Side chain choices for a minibinder against a RelE family protein

The target is a RelE family protein: MGEYDVLLGDDAREFLDVADGKTERICRETLGYLAENPYPGRGRGDTERLPIDGRRDRYRMHISRTYTAIYTVLEDEAEVRVLEIVPIDEAHKRYGF

The starting minibinder is: MSAAERFIAALRRNPGELERLGREFVEEARRDPGAFSKEDVDEAIRAMLKVAKARRSRRLRERAREFKRAIYAATGLLQLL

Predicted complex (target, then binder):
């Protein structure tokens, strides 16, 4: 088992439920990297800390240059919670990165 | 008293019984998954991990995580990747 359990929140689950099989597979494979280490520069994947005022442990992961997953890390619980998955351009609009 | 409250109280009284109490809690969640709220489950999981951390036991920490995953699987409150 990895050091962290990766959990899908409602919005992320809804995205995967309606995605085609290839998109779902790629998302699940890429998000799986967070289980070993979710922090930018320390684990696998294209991750960065999200520069949103008022947020403490928000991060983003780009998936296949198409999607962005927004996640948080609950260190004491050993969890990564994936809050949403959206197209990259939509993430840029919402969060300004 | 909810199942999570009973579990937390039992764990506080007997932290050395984490493995037994965790198994019983998982079995209860499997028997009646609709009776478990997200808040109650989160609180119970936090209590287990706190006990394992206080006892400085990697084995108990790993066991507590196994129980956490089983509880999420039984209740469906959060989906494991």
């Amino acid at each position: 088992m990895g050091e962290y359990d990766v959990l899908l929140g409602d919005d992320a689950r809804e995205f995967l439920d309606v995605a085609d099989g290839k998109t779902e597979r790629i998302c699940r494979e890429t998000l799986g990297y967070l289980a070993e280490n979710p922090y930018p520069g320390r684990g696998r994947g294209d991750t960065e800390r999200l520069p949103i005022d008022g947020r403490r442990d928000r991060y983003r992961m780009h998936i296949s240059r198409t999607y962005t997953a927004i996640y948080t890390v609950l260190e004491d619980e050993a969890e990564v919670r994936v809050l949403e998955i959206v197209p990259i351009d939509e993430a840029h609009k919402r969060y300004g990165f | 008293m909810s199942a999570a409250e009973r579990f937390i109280a039992a764990l506080r009284r007997n932290p050395g019984e984490l493995e037994r109490l965790g198994r019983e809690f998982v079995e209860e969640a499997r028997r009646d998954p609709g009776a478990f709220s997200k808040e109650d489950v989160d609180e119970a999981i936090r209590a287990m991990l706190k006990v394992a951390k206080a006892r400085r036991s990697r084995r108990l920490r790993e066991r507590a995580r196994e129980f956490k995953r089983a509880i999420y699987a039984a209740t469906g409150l959060l989906q494991l990747l």

Every complex described here is a computer model, and every binding outcome is predicted from it, not measured.

What happens with K68Y and L80R together? The binder's Lys68 forms salt bridges with the target's Asp5 and Glu79, while its Leu80 rests against target Leu7. The mutant comes out behind the start in the prediction, with no reliable binding arrangement. Losing a charge pair or an oily contact could each be responsible.

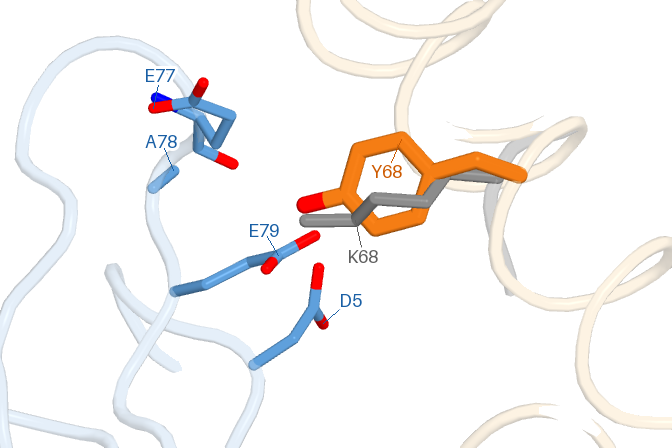
K68Y overlaid on the earlier pose near target Asp5 and Glu79, with the old side chain gray, the new one orange and target residues blue. Dashes in these pictures mark polar contacts in a single prediction; the discussion ignores those that don't recur across predictions.

What about L80K alone, changing only the loop residue that covers target Leu7? This is a predicted loss, and the binder's placement is uncertain. A charged lysine is probably a poor partner for that hydrophobic side chain.

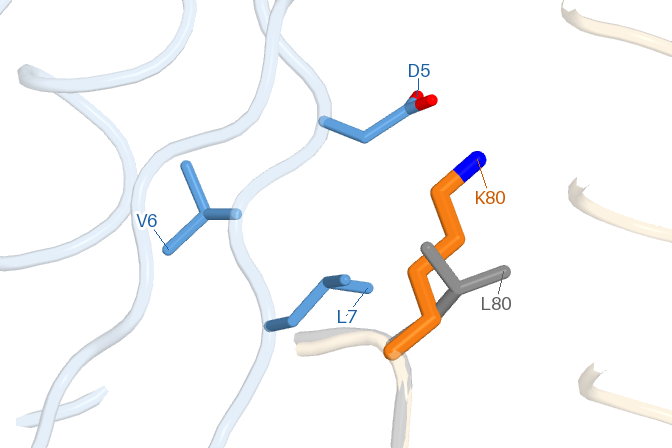
L80K beside target Asp5, Val6 and Leu7.

How does R69K fare? Arg69, in the binder's fourth helix, touches target Met1 and pairs with Asp5. The edit is computed to be unfavorable and yields no dependable pose. Lysine keeps the charge, so arginine's reach or its broad hydrogen-bonding tip may matter here.

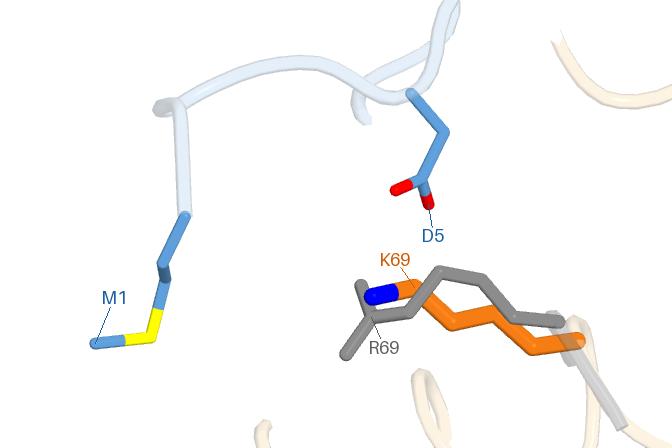
R69K with target Met1 and Asp5.

What do R46M and K53F do in the binder's third helix? Arg46 makes a salt bridge with target Glu77, and Lys53 only grazes target Asp76. The mutant is a poorer predicted binder, without a clear docking position. Removing two positive charges beside an acidic patch is a plausible cause, though the edits cannot be separated.

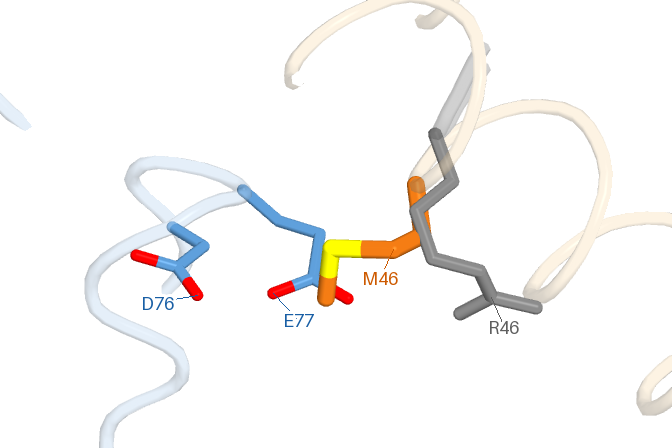
R46M near target Asp76 and Glu77.

What if D42E accompanies K68Y? The binder's Asp42 pairs with target Arg81, and its Lys68 with target Asp5 and Glu79. The predicted loss is large, and no trustworthy complex emerges. Both mutants containing Tyr68 fall behind, which casts suspicion on the missing lysine, but the longer acid at position 42 may contribute.

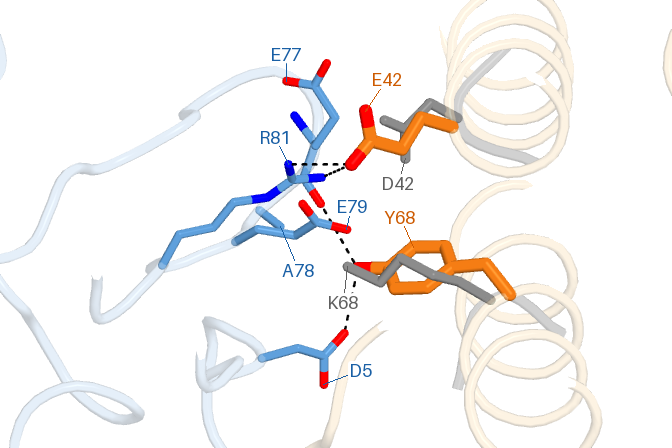
K68Y and D42E among target Asp5, Glu79 and Arg81.

How do R46L and R69K behave as a pair? These binder arginines form salt bridges with target Glu77 and Asp5, respectively. The modelled interaction gets weaker, leaving the new contacts uncertain. R69K is unfavorable alone, so this says little about leucine at position 46.

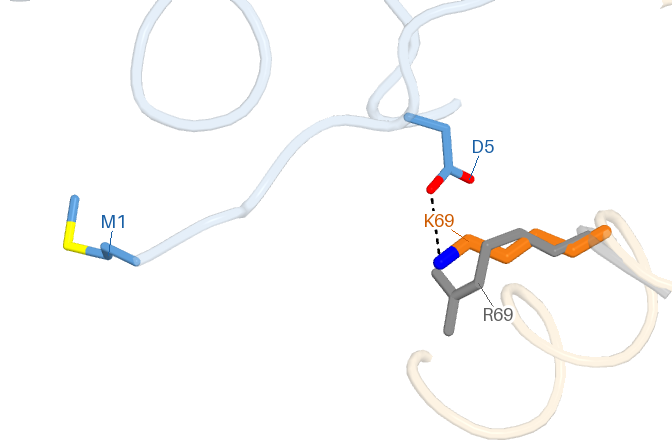
R69K next to target Met1 and Asp5.

What does reversing a charge with K68E do? Besides its salt bridges, the binder's Lys68 hydrogen bonds to the backbone of target Glu77. The mutant comes out far behind in the prediction and cannot be placed with confidence. Glutamate is probably repelled by target Asp5 and Glu79, and it cannot donate that hydrogen bond.

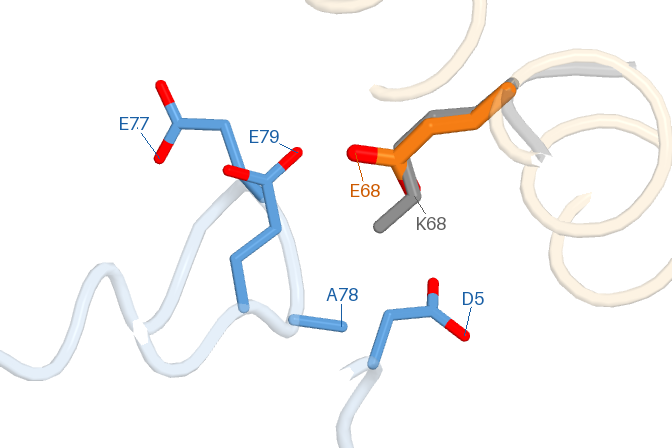
K68E overlaid on the earlier pose, with target Asp5, Glu77 and Glu79.

And R65E, one helical turn away? The binder's Arg65 pairs with target Asp5, leans on Ala78 and hydrogen bonds to the backbone of Gly2 and Glu3. The edit is computed to be strongly unfavorable, with no convincing pose. An acid here likely forfeits the backbone bonds and repels Asp5.

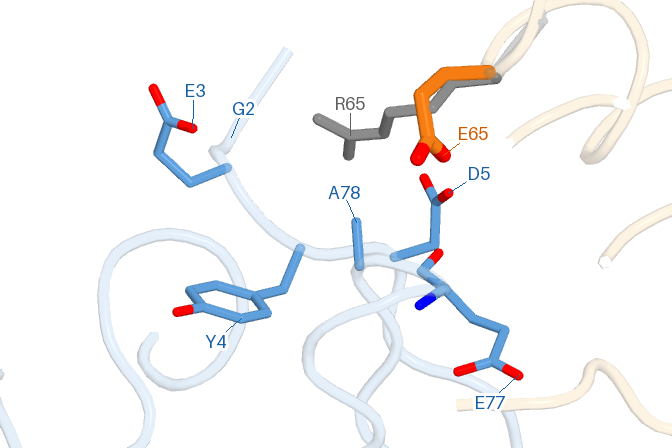
R65E overlaid on the earlier pose, with target Gly2, Glu3, Asp5 and Ala78.

What comes of K68R with L80M? The binder's Lys68 bridges target Asp5 and Glu79, and its Leu80 covers target Leu7. Predicted binding is essentially unchanged, so the start remains the running best. Arg68 keeps both salt bridges, while Met80 lies against Leu7 and also reaches Asp5. Preserving a positive charge and a hydrophobic contact seems sufficient, although opposing effects could be cancelling out.

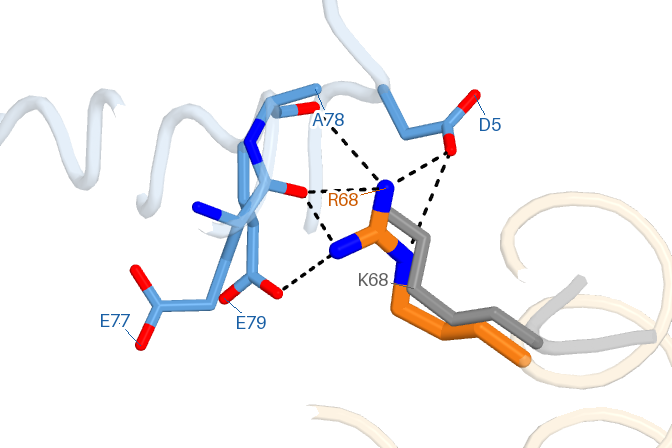
K68R with target Asp5, Glu77, Ala78 and Glu79.

What is the effect of R61Y, which replaces the binder arginine paired with target Glu3? It brings a predicted gain, and the mutant becomes the running best. Tyr61 merely brushes target Ala78, so its own contacts hardly explain the result. Elsewhere, binder Ile45 and Arg46 settle against target Glu77, with Arg46 also meeting Asp76, which suggests a small shift in how the helices sit.

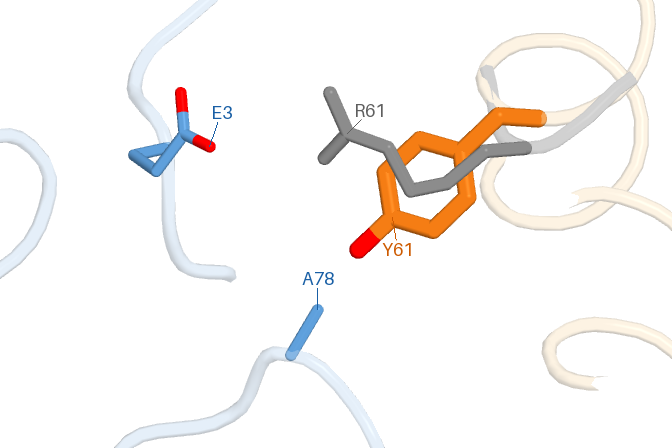
R61Y near target Glu3 and Ala78.

With Tyr61 carried forward, how does L81H do? The binder's terminal Leu81 nestles among target Val6, Leu8, Arg28 and Leu31. The modelled interaction weakens. His81 retains a backbone hydrogen bond to Val6 and most of the same neighbors, but trades Arg28 for target Gly32. Its polar ring probably suits this largely hydrophobic site less well than leucine.

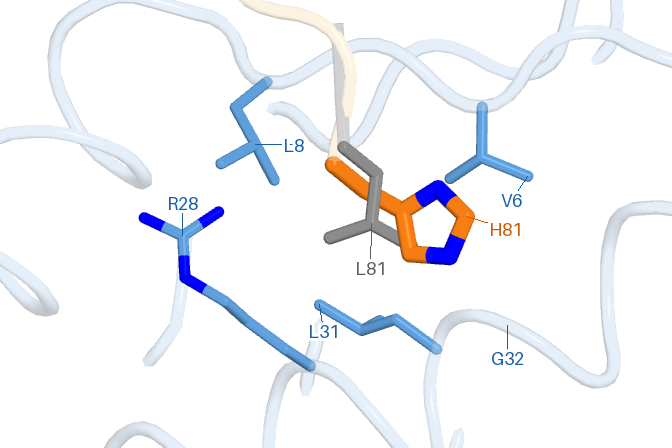
L81H among target Val6, Leu8, Arg28, Leu31 and Gly32.

What does K68R do by itself in the running best, where binder Lys68 still pairs with target Asp5 and Glu79? The result is a poorer predicted binder. Arg68 holds the same partners, but binder Arg46 loses its salt bridge to target Glu77, and binder Ile45 loses contact with that glutamate. The bulkier arginine may unsettle the neighboring helix.

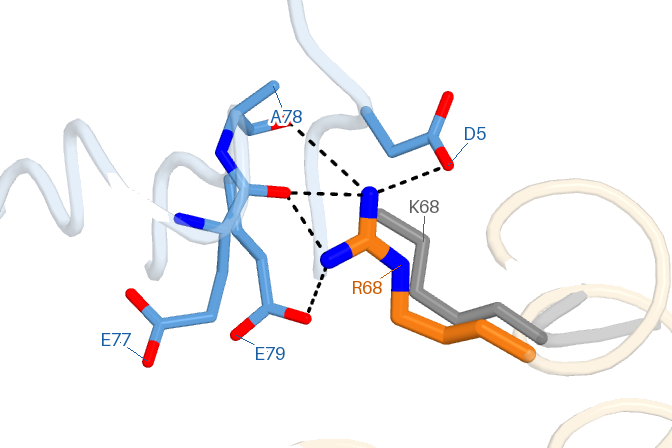
K68R beside target Asp5 and Glu79.

How does L80K play out now that Tyr61 is present? The binder's Leu80 still lies on target Leu7. The prediction shows a large loss, with no well-defined pose. Lysine is unfavorable in both backgrounds, strengthening the case that this position needs a nonpolar side chain.

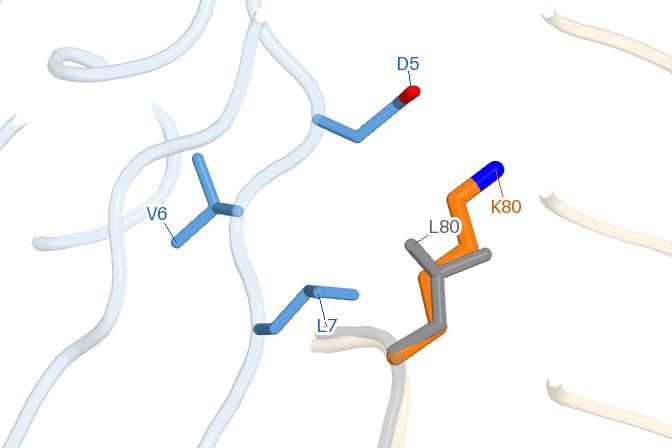
L80K near target Asp5, Val6 and Leu7.

What about L49F, at a position in the binder's third helix that touches target Glu77? The modelled interaction gets much stronger, and Phe49 joins Tyr61 in the running best. The ring spans target Asp76 and Glu77. Binder Lys53 gains a salt bridge to Asp76, and the backbone of binder Gly76 hydrogen bonds to target Arg13, although some packing by binder Ile45 and Arg46 disappears. A broader side chain may fill the space better and help seat the whole binder.

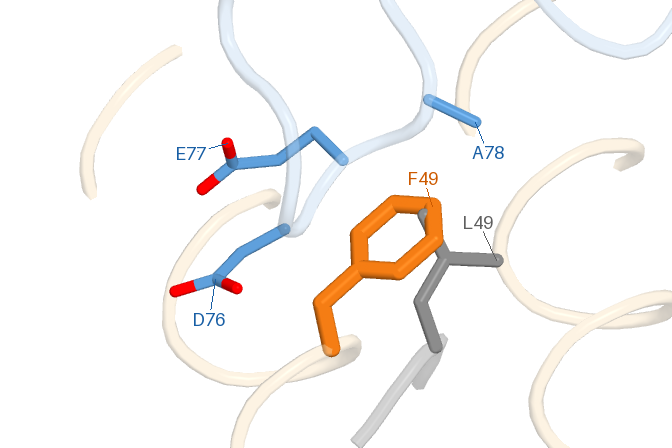
L49F against target Asp76, Glu77 and Ala78.

What follows from D42F with Y61F? The binder's Asp42 forms a salt bridge with target Arg81, and its Tyr61 now rests on target Ala78. The mutant comes out ahead in the prediction, and both edits are kept. Phe42 lies against Arg81, Phe61 stays on Ala78, and binder Lys38 picks up a salt bridge with target Asp10. An aromatic face can pair well with arginine, and the tyrosine hydroxyl may be unnecessary, but neither edit can be credited alone.

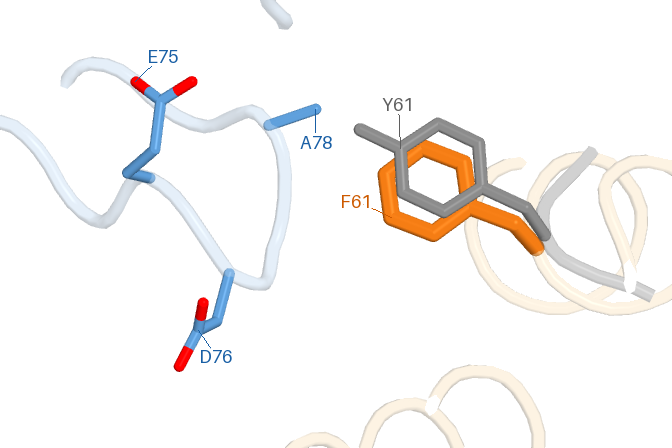
Y61F near target Glu75, Asp76 and Ala78.

How does the binder's tail respond to L78P and L80R? Both leucines touch target Leu7, and Leu78 also meets target Arg81. The pair is computed to be strongly unfavorable. Pro78 keeps only Leu7, while Arg80 touches Leu7 and forms a salt bridge with target Asp5 as binder Arg65 loses its own. Proline may restrict the tail, and the new arginine may compete for an acid that is already well served.

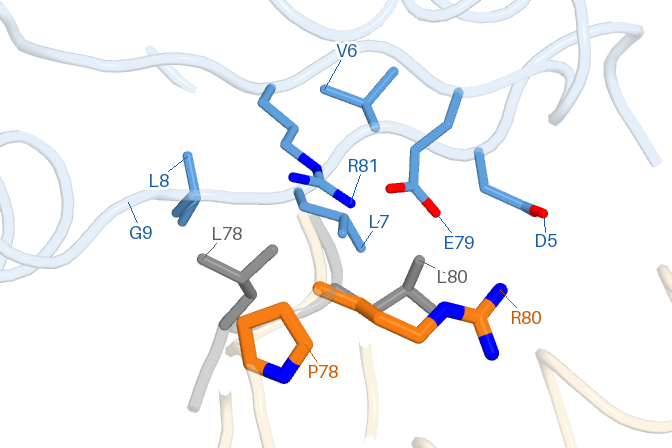
L78P and L80R with target Asp5, Leu7 and Arg81.

What do F42Y and R46M change? The binder's Phe42 sits against target Arg81, while its Arg46 now only skims target Glu77. The outcome is a predicted loss, so neither edit is kept. Tyr42 makes only glancing contact with target Leu74 and Arg81, and Met46 stays at the fringe of Glu77. Looser ring packing or the missing positive charge could account for it.

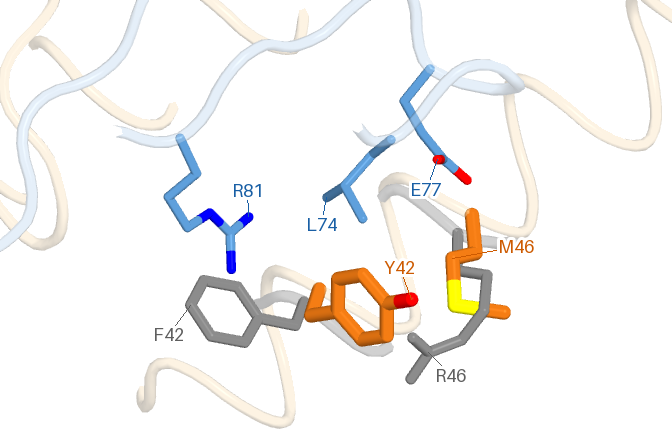
F42Y and R46M near target Leu74, Glu77 and Arg81.

The best design overall carries D42F, L49F and R61F, and comes out far ahead of the start in the prediction, with a confidently modelled interface: MSAAERFIAALRRNPGELERLGREFVEEARRDPGAFSKEDVFEAIRAMFKVAKARRSRRLFERAREFKRAIYAATGLLQLL

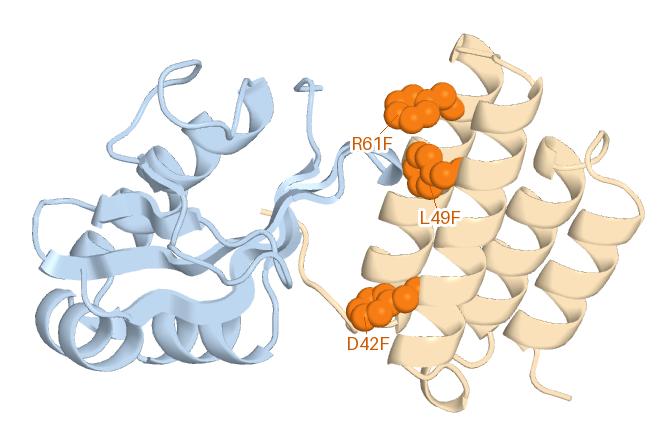
The whole final complex, with the target pale blue, the binder pale orange and side chains that differ from the start as orange spheres.

The predictions favor a binder that meets the target's Asp5 and Glu79 with a positive cluster of Arg65, Lys68 and Arg69. Acids at binder positions 65 and 68 are especially costly, and even exchanging lysine and arginine at 68 or 69 brings no predicted benefit. Binder Lys38 and Lys53 add salt bridges to target Asp10 and Asp76. Arg46 also seems worth keeping in the binder, though it is only ever replaced alongside another edit.

The binder's tail is predicted to do best with hydrophobic side chains: Leu78 and Leu80 over target Leu7, and Leu81 among target Val6, Leu8 and Leu31, with backbone hydrogen bonds tying the tail to the target's strand. Avoid a positive charge at 80 and histidine at 81, and treat proline at 78 with caution.

Around these anchors, the predictions favor aromatic rings on the binder. The evidence is clearest for Phe49 against target Glu77, followed by tyrosine or phenylalanine at 61 near target Ala78, while Phe42 against target Arg81 is supported only as part of a pair.